The binder covers a surface of ribosomal protein L44e, from the 50S subunit of Asgard group archaea, that spans helices, strands and loops. Positively charged arginines and lysines lie there among aromatic side chains.

Target sequence: MAGSKKTCSITGCDKPSKRSFSAPRINPSVNKVGLTVEDSRQRKTYLCREHWKQVKKAYKKARAPERMRWGP

The starting design is a helical minibinder of 83 residues: SEEEEREMARLVDEIMGLIRKMSGEQKKKVFDKADEAVAAAEILLEVAEKGSPEEAFKKLKENDISVEDLKKVLKVAEKVAAS

Backbone model:
């Protein structure tokens, strides 16, 4: 079963979302692009397609150190 | 559903098998190209390093990853593995 009805975690957004992220991992990138998470105390952050598109570049940059462990 | 979970398990096994044969550069390409399924790709890349399919399956469910997302990751992994 796909995830239950979850809505985008961005303040003011009511769009559905199936994209779940660890809040500690993604929230810094969400904030960096000027977006605000509705309830930052939650352990998961959900992003609709449109908000993910805004955040993904910052997120991928933030995760670059972890990718270095994958080697040459 | 049981059928959906069975399909997810099959996809996880197939993707992890591809990833474990990849160079570090190929793994980075999978992460970079997984656009609409990046969360799924990240989980599978991390767990393939030293985890089990069971651990991967658990993390995927915790993150609401669907069969559709896994099919997207598989397509990316196949393309990267073939390049």
């Amino acid at each position: 079963m796909a995830g239950s009805k979850k809505t985008c975690s961005i303040t003011g957004c009511d769009k559905p979302s199936k994209r779940s992220f660890s809040a500690p991992r993604i929230n810094p990138s969400v904030n960096k692009v000027g977006l605000t998470v509705e309830d930052s105390r939650q352990r998961k952050t959900y992003l609709c397609r449109e908000h993910w598109k805004q955040v993904k570049k910052a997120y991928k940059k933030a995760r670059a150190p972890e990718r270095m462990r994958w080697g040459p | 559903s049981e059928e959906e979970e069975r399909e997810m398990a099959r996809l996880v096994d197939e993707i992890m098998g591809l990833i474990r044969k990849m160079s570090g550069e190929q793994k980075k390409k999978v992460f970079d190209k997984a656009d609409e399924a990046v969360a799924a790709a990240e989980i599978l890349l991390e767990v393939a390093e030293k985890g089990s399919p069971e651990e991967a399956f658990k993390k995927l469910k915790e993150n609401d990853i669907s069969v559709e997302d896994l099919k997207k990751v598989l397509k990316v992994a196949e393309k990267v593995a073939a390049s």

All structures and binding effects described here are predictions, and none has been measured. Each trial makes one substitution in the reference, the best design up to that point.

## Trial 1: E42M

The first substitution is E to M at position 42, in binder helix 3. The glutamate forms salt bridges with target R25 and R63 and a hydrogen bond with target Y59.

Computed binding stays about level, and the starting design remains the reference. Methionine gives up those polar bonds and lies against target R63, E66 and W70. This packing, with a new salt bridge from binder E49 to target R69, may offset the loss.

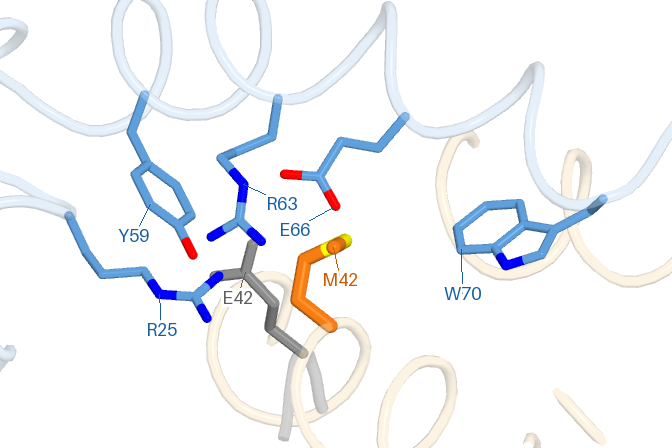
E42M among target R25, Y59, R63, E66 and W70, with the old side chain in gray, the new one in orange and target residues in blue. Only one of the repeated predictions is pictured each time, with dashes for its possible hydrogen bonds; some don't hold up in repeat predictions, and the text doesn't count them.

## Trial 2: E42D

The same glutamate, bonded to target R25, R63 and Y59, is now shortened by one carbon: E to D at position 42.

Computed binding goes up sharply, and this variant becomes the reference. Aspartate keeps the same partners, while binder E36 gains hydrogen bonds with target R19 and W52 and a salt bridge with K56. The shorter side chain probably lets the binder settle into a better fit without sacrificing its charge pairing.

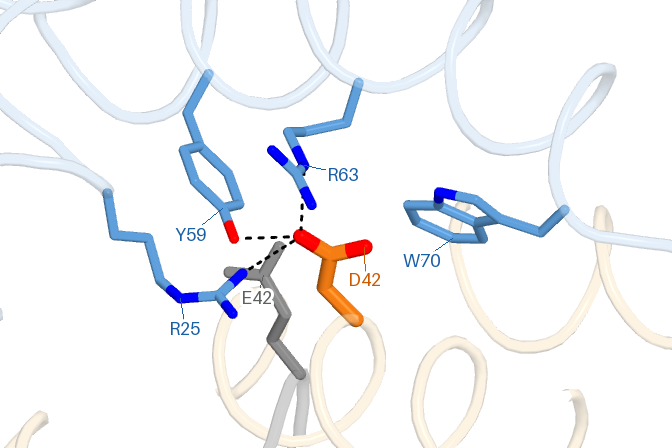
E42D with target R25, Y59, R63 and W70.

## Trial 3: E49L

Farther along helix 3 comes E to L at position 49, where the glutamate only grazes target W70.

Computed binding goes up, so L49 is carried forward. Leucine rests against W70, and binder K27 gains a hydrogen bond to that tryptophan's backbone. A plausible reading is that an uncharged side chain suits the neighborhood of the aromatic ring better than a carboxylate does.

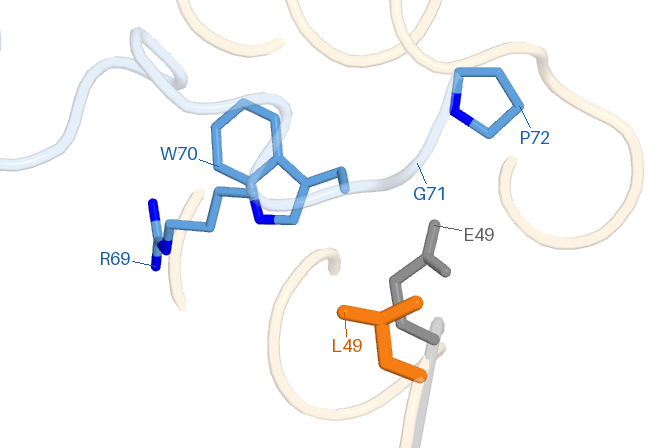
E49L beside target R69, W70, G71 and P72.

## Trial 4: A39V

This trial changes A to V at position 39, early in helix 3. The alanine's methyl group touches target F21.

With valine, computed binding goes up, and the reference now holds D42, L49 and V39. The branched side chain reaches target R25 and Y59 as well as F21, likely filling space that alanine leaves empty. Elsewhere, binder N63 and D64 gain contacts with target S22 and K44, respectively, although binder V38 draws away from target W52 and binder L49 from target W70.

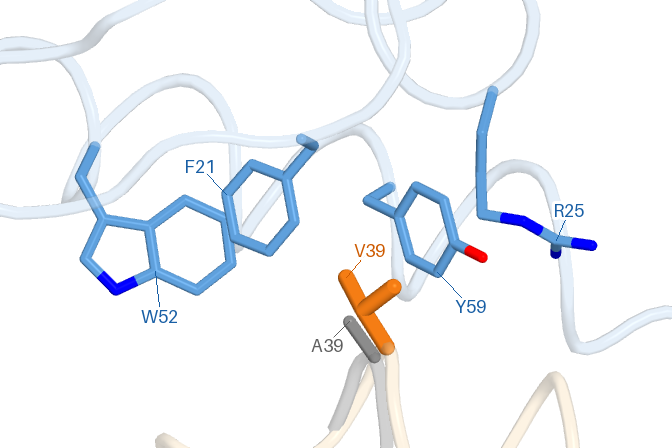
A39V among target F21, R25, W52 and Y59.

## Trial 5: E62Q

In binder helix 4, E to Q at position 62 neutralizes a residue that lies at the fringe of target F21, S22 and K44.

There is no appreciable change in computed binding, and the reference keeps E62. Glutamine is just as peripheral, which suggests that the charge here contributes little to the interface.

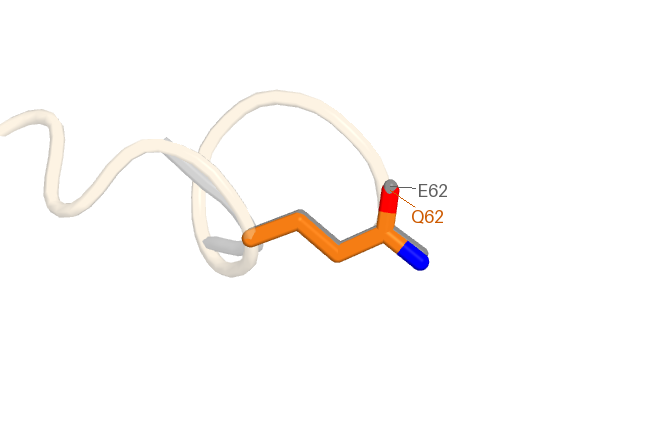
E62Q, with no target residue near enough to be drawn.

## Trial 6: D42N

Next is D to N at position 42. The aspartate pairs with target R25 and R63 and hydrogen-bonds to target Y59.

Computed binding goes down steeply, so D42 stays. Asparagine retains the bond to Y59 but cannot form the salt bridges, and binder E36 loses its bonds to target W52 and K56. Because the two side chains are nearly the same size, the comparison points to charge. A short residue here seems to need it, whereas the longer methionine may compensate by reaching other surfaces.

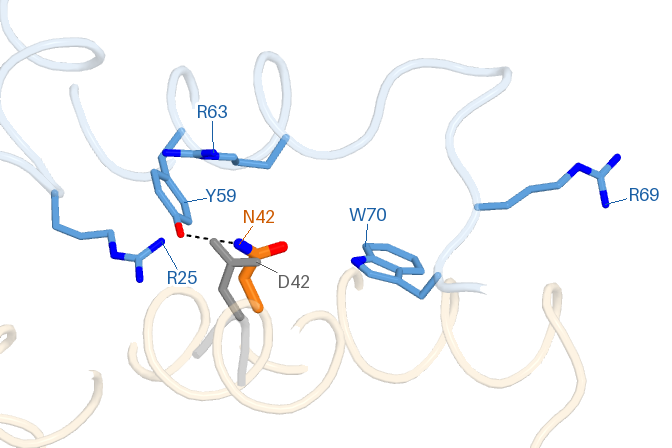
D42N with target R25, Y59, R63, R69 and W70.

## Trial 7: N63R

The substitution is N to R at position 63 of the binder, in helix 4. The asparagine sits against target F21 and S22, hydrogen-bonding to both the side chain and the backbone of S22.

Computed binding goes down by a large margin, and the reference is unchanged. The arginine has a backbone hydrogen bond with S22 but leaves F21 and presses against target R25, while binder E36 loses its bonds to target R19, W52 and K56. Both bulk and repulsion between positive charges may contribute.

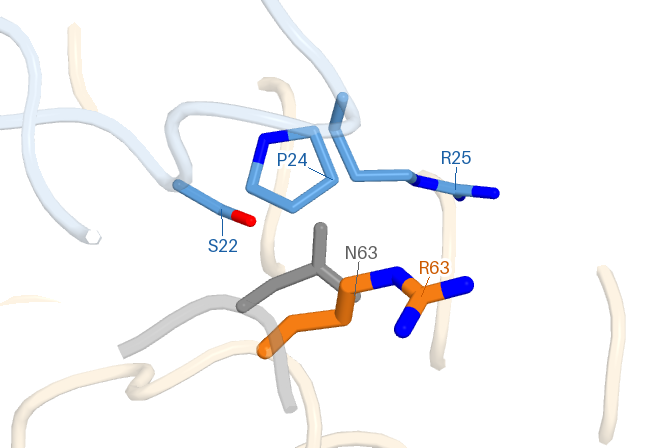
N63R near target S22, P24 and R25, with the old binder overlaid on the new pose.

## Trial 8: N63Q

Changing N to Q at position 63 lengthens the binder's amide side chain, which contacts target F21 and S22, by one carbon.

Computed binding goes down, and asparagine is retained. Glutamine preserves the hydrogen bonds to S22 but also reaches target R25, and neighboring binder D64 loses its hydrogen bond to target S20 and its packing against K44. The extra length appears to disturb the local fit even though the chemistry is conserved.

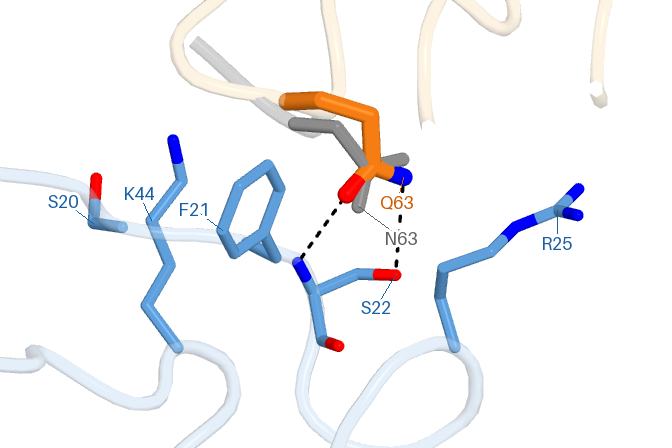
N63Q with target S20, F21, S22, R25 and K44.

## Trial 9: G24L

In binder helix 2, G to L at position 24 adds a side chain where glycine makes only glancing contact with target W70, G71 and P72.

Computed binding hardly moves, leaving G24 in the reference. Leucine meets P72, and binder E46 gains a salt bridge with target R69. P72 ends the target chain shown and may be too exposed for packing there to add much.

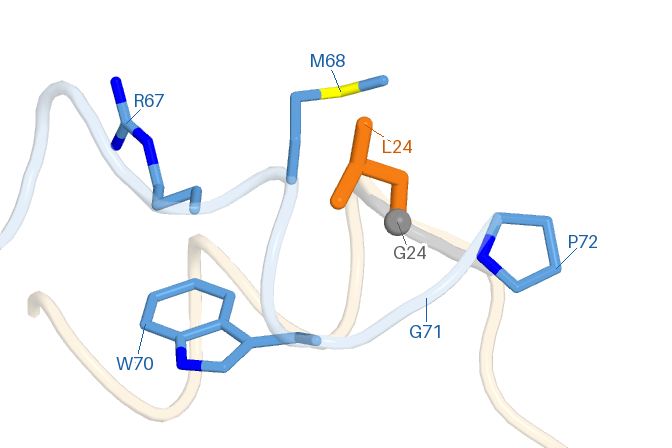
G24L beside target R67, M68, W70, G71 and P72.

## Trial 10: D69N

Binder helix 5 receives D to N at position 69, replacing an aspartate that forms a salt bridge with target R19.

The variant roughly matches the reference in computed binding and is not adopted. Asparagine hydrogen-bonds to R19, and binder E36 picks up a salt bridge with the same arginine. A charge may be dispensable when another acidic residue can take over its partner.

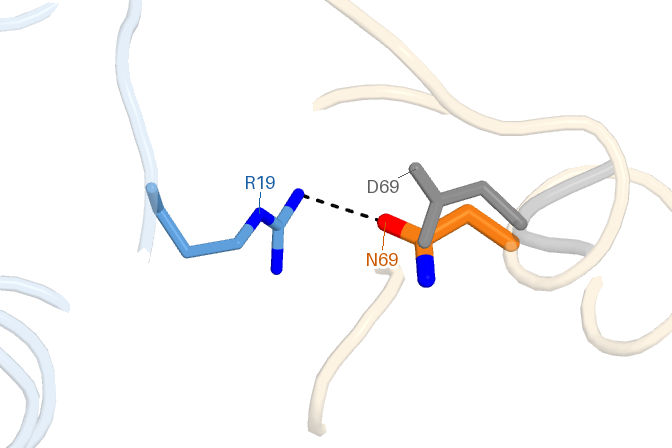
D69N next to target R19.

## Trial 11: I43W

Back in helix 3, the substitution is I to W at position 43. The isoleucine lies against target R25.

Computed binding goes down heavily, and I43 stays. Tryptophan still touches R25, but binder N63 loses its contact with target F21 and its hydrogen bond to the backbone of target S22. The large ring probably pries apart the adjoining part of the interface.

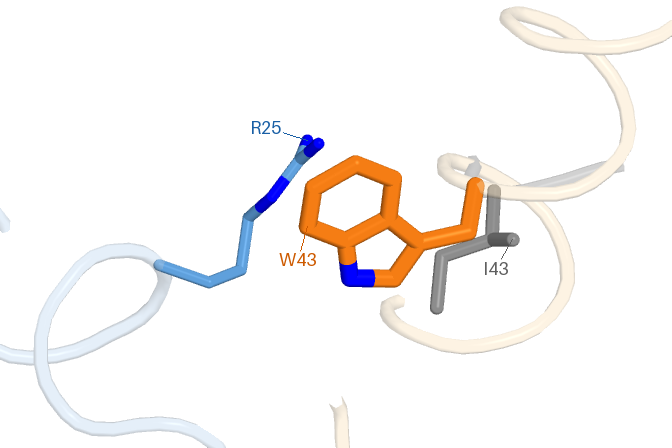
I43W next to target R25.

## Trial 12: I43Q

With I to Q at position 43, a flexible polar side chain replaces the branched hydrocarbon resting on target R25.

Here too computed binding goes down a long way, and the reference stands. Glutamine also contacts R25, so the contacts alone do not explain the drop. Together with the tryptophan result, it suggests that this site needs a compact, nonpolar shape.

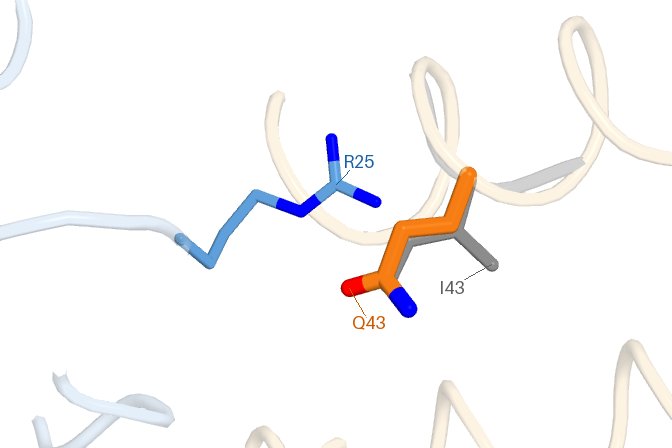
I43Q with target R25.

## Trial 13: N63S

This trial makes N to S at position 63, shrinking the binder residue that touches target F21 and hydrogen-bonds to target S22.

Computed binding holds about steady, and N63 remains. Serine loses the bond to the S22 side chain but keeps the one to its backbone, along with the F21 contact. Those interactions seem sufficient when a small residue makes them.

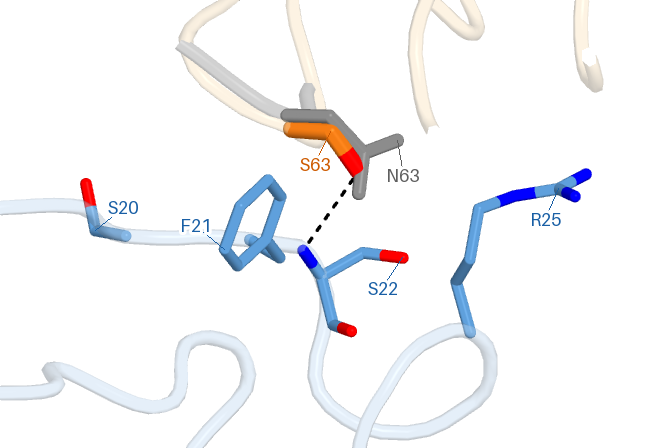
N63S among target S20, F21, S22 and R25.

## Trial 14: L49Q

The next substitution is L to Q at position 49. In the current reference, the leucine merely brushes target R69.

Computed binding is essentially unchanged, so leucine is kept. Glutamine lies against target W70. Since a polar residue serves about as well here, the gain in trial 3 may owe more to removing glutamate than to adding hydrophobic surface, although V39 has also entered the reference since then.

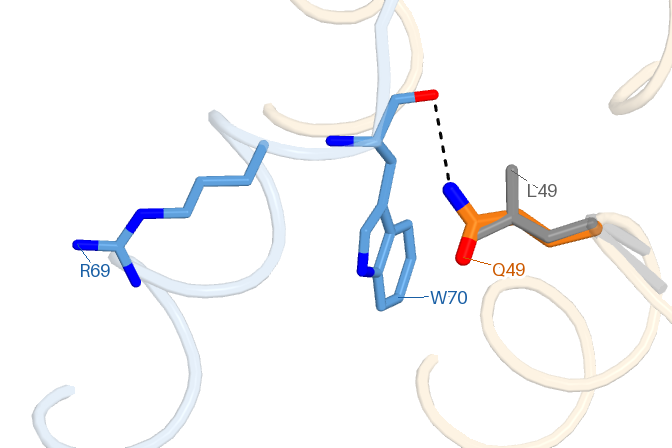
L49Q beside target R69 and W70.

## Trial 15: V38I

In helix 3, V to I at position 38 adds one carbon to a side chain nestled against target Y59 and K60.

No clear shift in computed binding follows, and valine stays. Isoleucine keeps both neighbors and extends to target W52. The site apparently has room for the larger residue, but an added contact need not bring a predicted benefit.

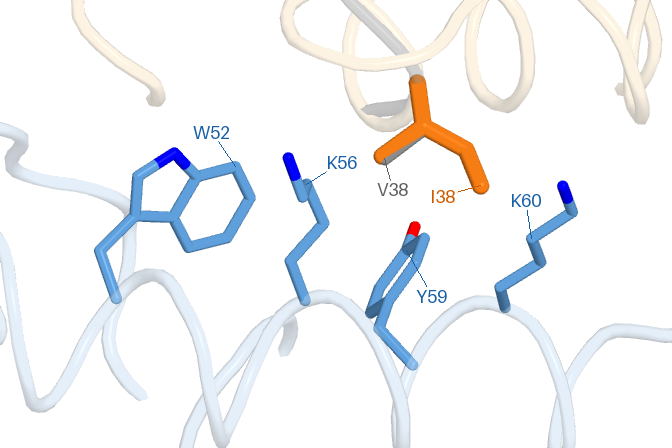
V38I among target W52, K56, Y59 and K60.

## Trial 16: N63Y

An aromatic ring enters the binder with N to Y at position 63, where asparagine touches target F21 and bonds to target S22.

Computed binding goes down greatly, and the reference keeps N63. Tyrosine leans on target S22 and R25, without the hydrogen bonds or the F21 contact. Like arginine and glutamine, it is probably too large for this site.

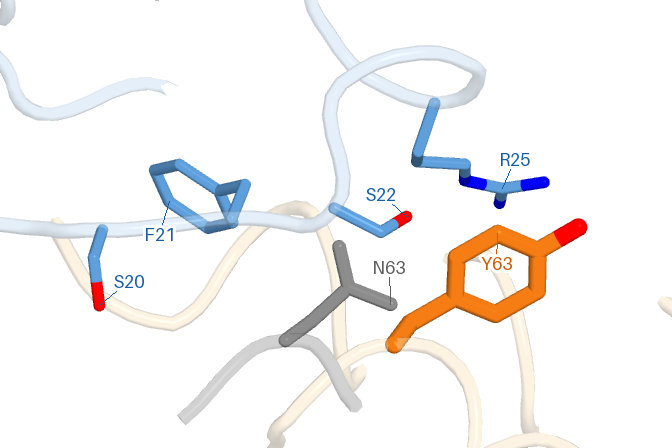
N63Y with target S20, F21, S22 and R25.

## What the target wants from a binder

The best design overall is the variant from trial 4: SEEEEREMARLVDEIMGLIRKMSGEQKKKVFDKADEAVVAADILLEVALKGSPEEAFKKLKENDISVEDLKKVLKVAEKVAAS

It combines E to D at position 42, E to L at position 49 and A to V at position 39. Relative to the start, computed binding goes up by a large margin, and the interface is predicted with confidence.

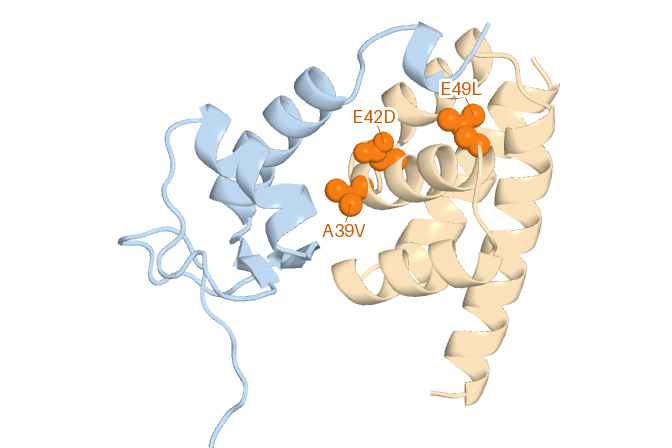
The whole final complex, with the target in pale blue, the binder in pale orange and the side chains changed from the start (V39, D42 and L49) as orange spheres.

The predictions favor a binder whose helix 3 fits closely against target F21, R25, Y59 and R63. Binder position 42 does best with aspartate, which is both short and negatively charged, and binder E46 pairs with the same arginines. Beside it, compact branched hydrophobic residues are preferred: valine at 39 and isoleucine at 43. Position 38 accepts valine or isoleucine, and position 49 favors an uncharged residue. In helix 4, position 63 calls for a small polar side chain, asparagine or serine, that can bond to the backbone of target S22.

Around this core, binder K27, K28, F31 and L45 pack against target W70, binder D35 and E36 pair with target K56, and binder D64 pairs with target K44, though no trial tests these positions. The substitutions tried at binder positions 24, 62 and 69 make little predicted difference. The predictions argue against replacing D42 with its neutral amide, placing a bulky or polar residue at 43, or putting anything larger than asparagine at binder position 63, especially a ring or a positive charge beside target R25.